Engineer: The target is a DUF956 domain-containing protein from Lactobacillales: MTEQLNSQVEYMIRANSFYNPLIPKAGIFLVGDKGIEFMAKSGTGFIQIPWTSIEQVRVQLFFGGRYVRGFFIDTDEDDSLEFVISDGKACLRAMRRHLAREKFSAIEESFQLFFRKGNQNNPT

The starting design is an antibody Fv: VH: EVQLVQSGAEVKKPGASVKVSCKASGYTITKHWMHWVRQAPGQGLEWIGGIYPKYGETIYRRKFQGRVTMTADTSTSTVYMELSSLRSEDTAVYYCARVESPDSNYWGQGTLVTVSS VL: DVQVTQSPSSLSASVGDRVTITCRSSQSYLIGFDPNGVSWYLHKPGKAPQLLIYEASDRASGVPDRFSGSGSGTDFTLTISSLQPEDFATYYCMQDLLGRLTFGQGTKVEIK

How does it sit?

Analyst: Every structure and outcome here is computed, with no experimental check. Numbering is sequential along each chain; binder residues carry HC (heavy) or LC (light), and unprefixed residues are the target's. HC K31 and HC K54 form salt bridges with E55, while LC D34 and LC E55 pair with R96 and R101. LC F33 rests against helical L92, and LC L98 lies along a strand, hydrogen-bonding backbone to backbone with A106.

Engineer: Does LC G99N, in CDR-L3, make the association less stable?

Analyst: No, it is predicted to become far more stable, making this the reference, the design that edits build on. Glycine only grazes F104. Asparagine hydrogen-bonds to the backbone of E102 and F104, so its amide probably anchors the loop.

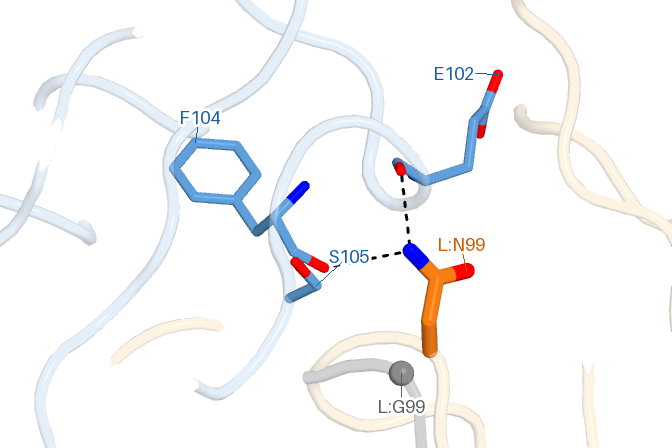
LC G99N beside E102, F104 and S105, with the old side chain gray, the new orange and target residues blue. In every panel, a dashed line is a polar contact in that particular model; a bond that most other predictions lack is treated as absent in the text.

Engineer: Would LC D96N+R100I, in the same loop, be a step backward?

Analyst: No, a predicted step forward, and the new reference. LC 96 still lies against R101, and LC 100 trades a glancing contact with E108 for one with A106. HC H32 and HC W33 gain hydrogen bonds to E102, so the benefit may be indirect, and neither edit can claim it alone.

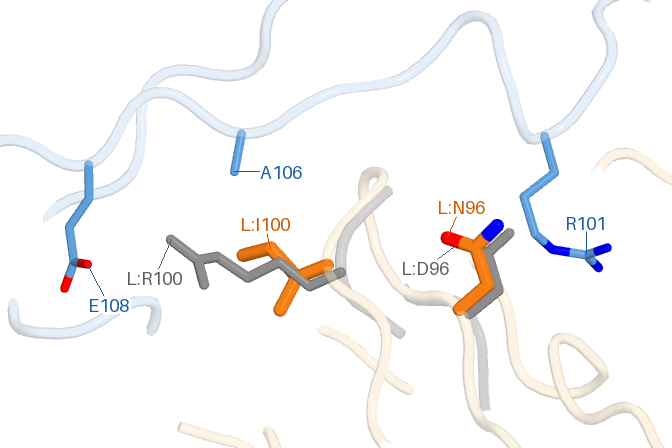
LC D96N+R100I with R101, A106 and E108.

Engineer: Is HC E100K + LC Y29E, in CDR-H3 and CDR-L1, stronger or weaker than the reference?

Analyst: Neither, it is modelled about on par, so the reference stays. Lysine removes a like-charge pairing with E102, and glutamate forms a salt bridge with R66. Losing the Y67 packing and the HC hydrogen bonds to E102 may offset that.

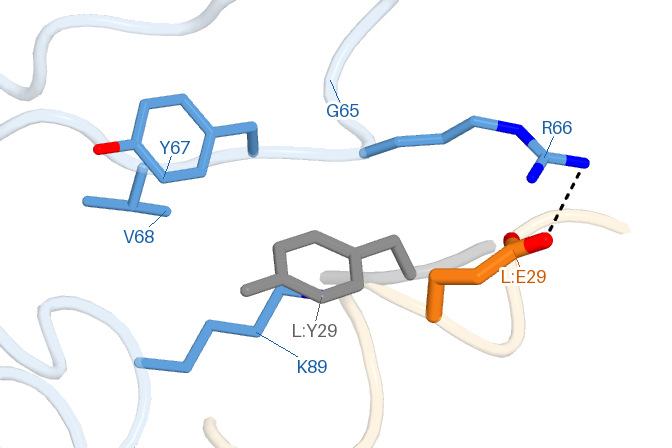
LC Y29E with R66, Y67 and K89.

Engineer: If HC Y55P + LC G37R went into CDR-H2 and CDR-L1, would the complex be more or less stable?

Analyst: Far less stable, by prediction. Proline loses tyrosine's hydrogen bond to E55, arginine presses against the equally positive R101, and the pose shifts. Either repulsion or a constrained backbone could be responsible.

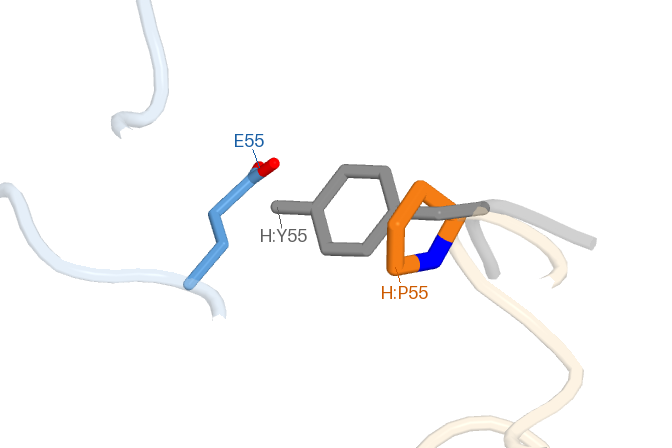
HC Y55P near E55, with the old binder laid onto the new pose.

Engineer: Does LC F33Y+L98S, in CDR-L1 and CDR-L3, bind more tightly than the reference?

Analyst: No, predicted binding is much weaker. Tyrosine keeps L92 but leaves F104 for K89 and R93. Serine keeps the backbone bond to A106 but loses V59, L61 and F104, and the binder moves. Lost hydrophobic packing is the likely cost, though the edits aren't separated.

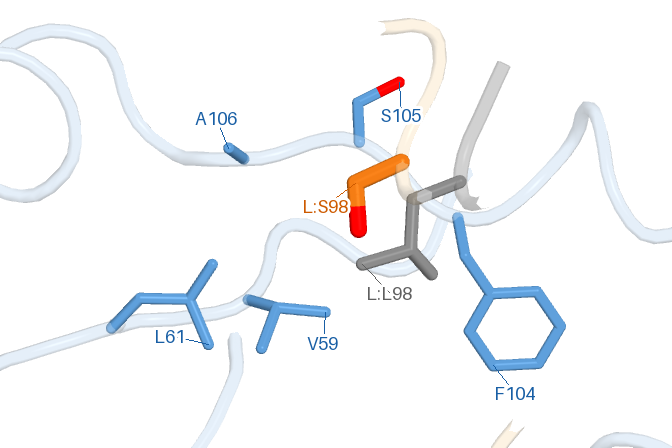
LC L98S with V59, L61, F104 and A106.

Engineer: Does LC N96E+I100L, in CDR-L3, destabilize the association?

Analyst: Yes, its computed stability falls sharply. Glutamate touches R101 as asparagine does, without forming a salt bridge, and leucine reaches F111. The HC bonds to E102 vanish, but that also happens in the neutral third step, so the contacts don't explain this drop.

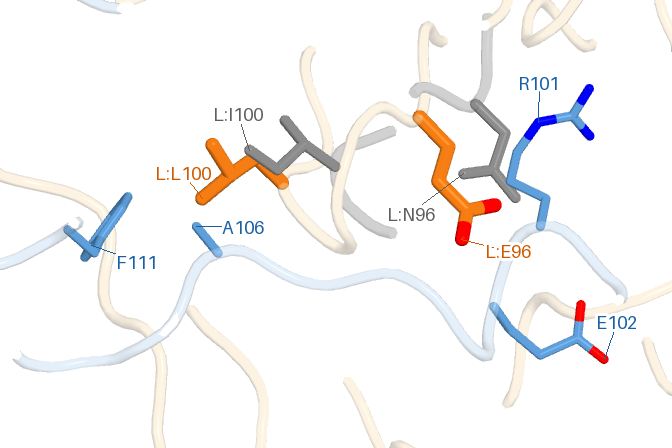
LC N96E+I100L with R101, E102, A106 and F111.

Engineer: Would LC G37S, in CDR-L1, set the binder back?

Analyst: No, the prediction is more like standing still, and the reference stays. Serine, small and uncharged, only brushes R101, as glycine does. Elsewhere, HC R98 gains a salt bridge to E102 while HC Y55 loses its bond to E55.

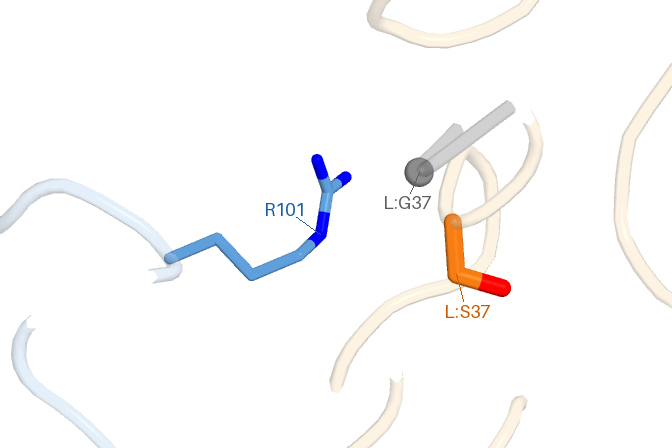
LC G37S beside R101.

Engineer: Is HC Y52F, in CDR-H2, a stronger or weaker binder?

Analyst: It is predicted to be about level, and isn't kept. Both rings rest on Q56, suggesting the hydroxyl adds little.

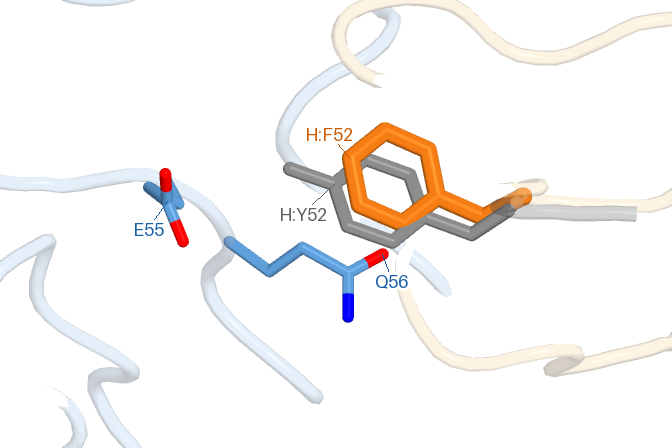
HC Y52F with E55 and Q56.

Engineer: With HC Y55N + LC N96A, would the complex be more or less stable?

Analyst: Less stable, as modelled. HC 55 gives up its bond to E55 and merely skims Q56, alanine hardly reaches R101, and the pose changes. Either shortened side chain could account for the loss.

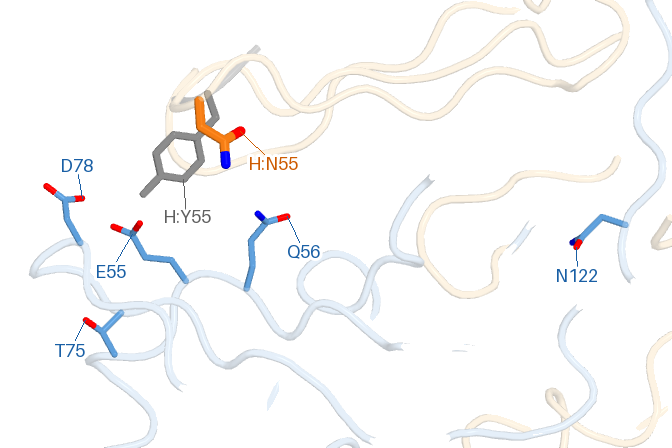
HC Y55N with E55, Q56 and T75.

Engineer: Does HC E57N+V99I, in CDR-H2 and CDR-H3, bind more tightly?

Analyst: Yes, predicted binding tightens, and this becomes the reference. Asparagine keeps glutamate's hydrogen bond to Q56, and HC 99 has no lasting target contact before or after. The binder resettles, with HC W33 bonding to the backbone of E102 and HC Y55 to that of T75. Shedding charge near an acidic patch may help, as may altered internal packing.

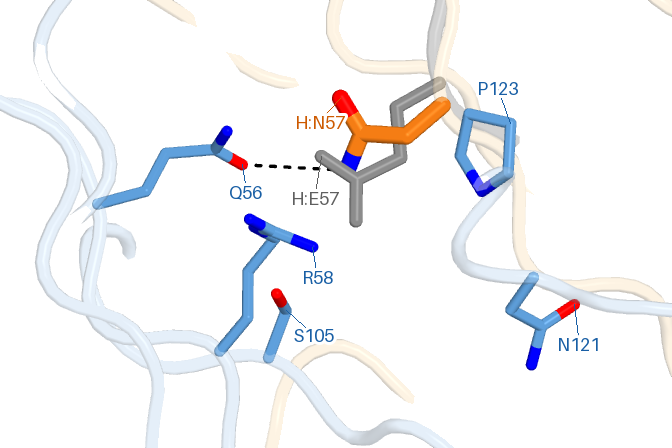
HC E57N with Q56, R58 and S105.

Engineer: Does HC Y55M make the association less stable?

Analyst: No, computed stability is about the same, and the reference stays. Methionine exchanges tyrosine's contacts with E55, D74 and T75 for packing against R58. Tyrosine's hydrogen bonds therefore seem replaceable, which cautions against blaming the earlier losses on them alone.

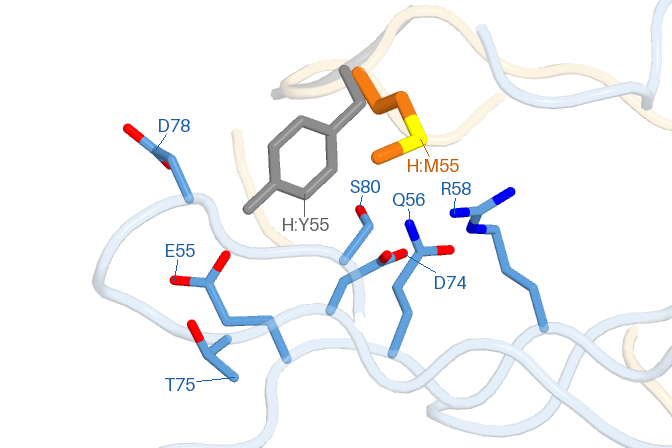
HC Y55M with E55, R58, D74 and T75.

Engineer: Would HC H32K + LC L98N, in CDR-H1 and CDR-L3, be a step backward?

Analyst: Yes, predicted binding worsens greatly. HC 32 has no steady contact in this reference or the variant. Asparagine retains the A106 backbone bond but loses L61 and F104, and the pose shifts. The echo of serine suggests LC 98 needs hydrophobic bulk, though neither step isolates it.

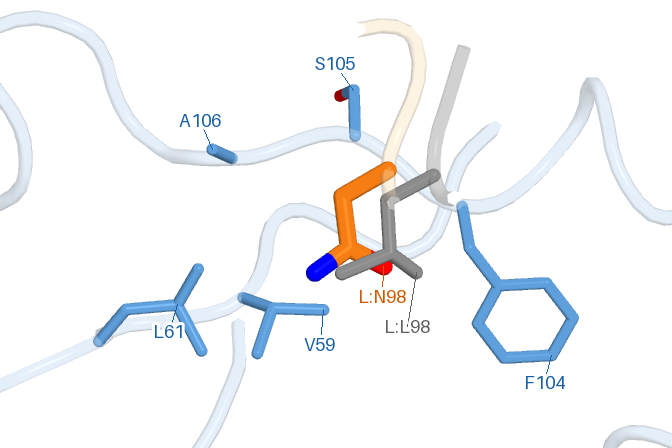
LC L98N with L61, F104, S105 and A106.

Engineer: Is LC N99Y stronger or weaker than the reference?

Analyst: Far weaker, by prediction. The ring lies against E102 and S105 but lacks asparagine's bonds to the backbone of E102 and F104. Packing apparently cannot replace them.

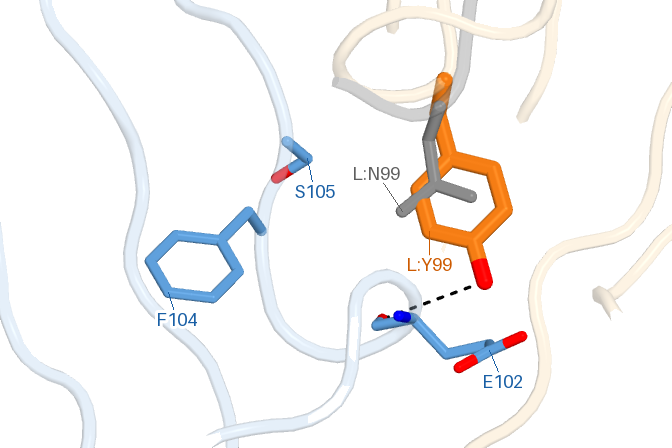
LC N99Y with E102, F104 and S105.

Engineer: If LC N99H went in instead, would the complex be more or less stable?

Analyst: Less stable than the reference, though the predicted loss is smaller than tyrosine's. Histidine touches E102 and S105 and keeps the E102 backbone bond, but misses F104. That fits the idea that this position rewards bonding to both.

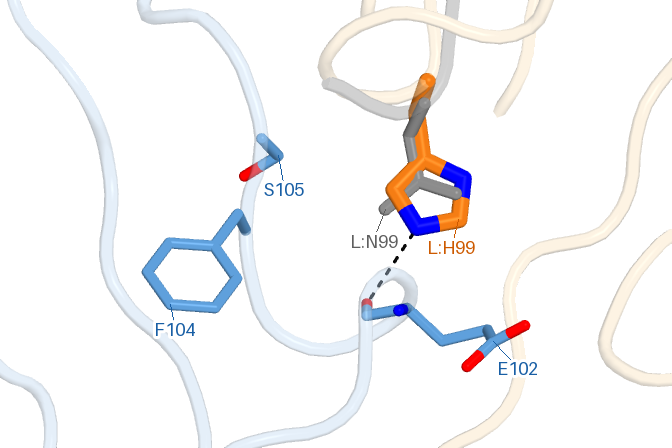
LC N99H with E102, F104 and S105.

Engineer: Which design comes out best?

Analyst: The one carrying HC E57N+V99I and LC D96N+G99N+R100I. It is predicted to bind far better than the start, with a confidently modelled interface.

Its sequence is: VH: EVQLVQSGAEVKKPGASVKVSCKASGYTITKHWMHWVRQAPGQGLEWIGGIYPKYGNTIYRRKFQGRVTMTADTSTSTVYMELSSLRSEDTAVYYCARIESPDSNYWGQGTLVTVSS VL: DVQVTQSPSSLSASVGDRVTITCRSSQSYLIGFDPNGVSWYLHKPGKAPQLLIYEASDRASGVPDRFSGSGSGTDFTLTISSLQPEDFATYYCMQNLLNILTFGQGTKVEIK

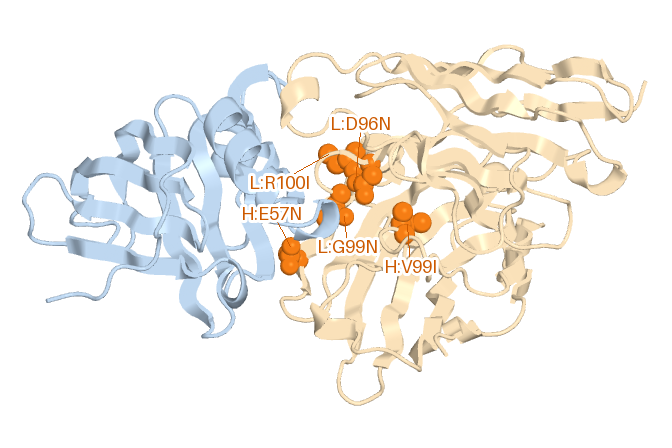
The final complex, target pale blue and binder pale orange, with side chains that differ from the start as orange spheres.

Engineer: What does this target want from a binder?

Analyst: Most clearly, the predictions favor asparagine at LC 99, a compact amide bonding to the backbone of E102 and F104. They also favor hydrophobic packing around F104 from LC L98 and LC F33. That evidence comes from paired edits, as does the support for asparagine at LC 96 and HC 57 and isoleucine at LC 100 and HC 99.

Around this core, the modelled interface matches charges: LC D34 and LC E55 face R101, and HC K54 faces E55 and D78, though no edit tests them. HC 52 tolerates phenylalanine, HC 55 methionine and LC 37 serine.

The predictions disfavor glycine or rings at LC 99. Less certainly, they argue against small polar residues at LC 98, arginine at LC 37, glutamate or alanine at LC 96, and proline or asparagine at HC 55.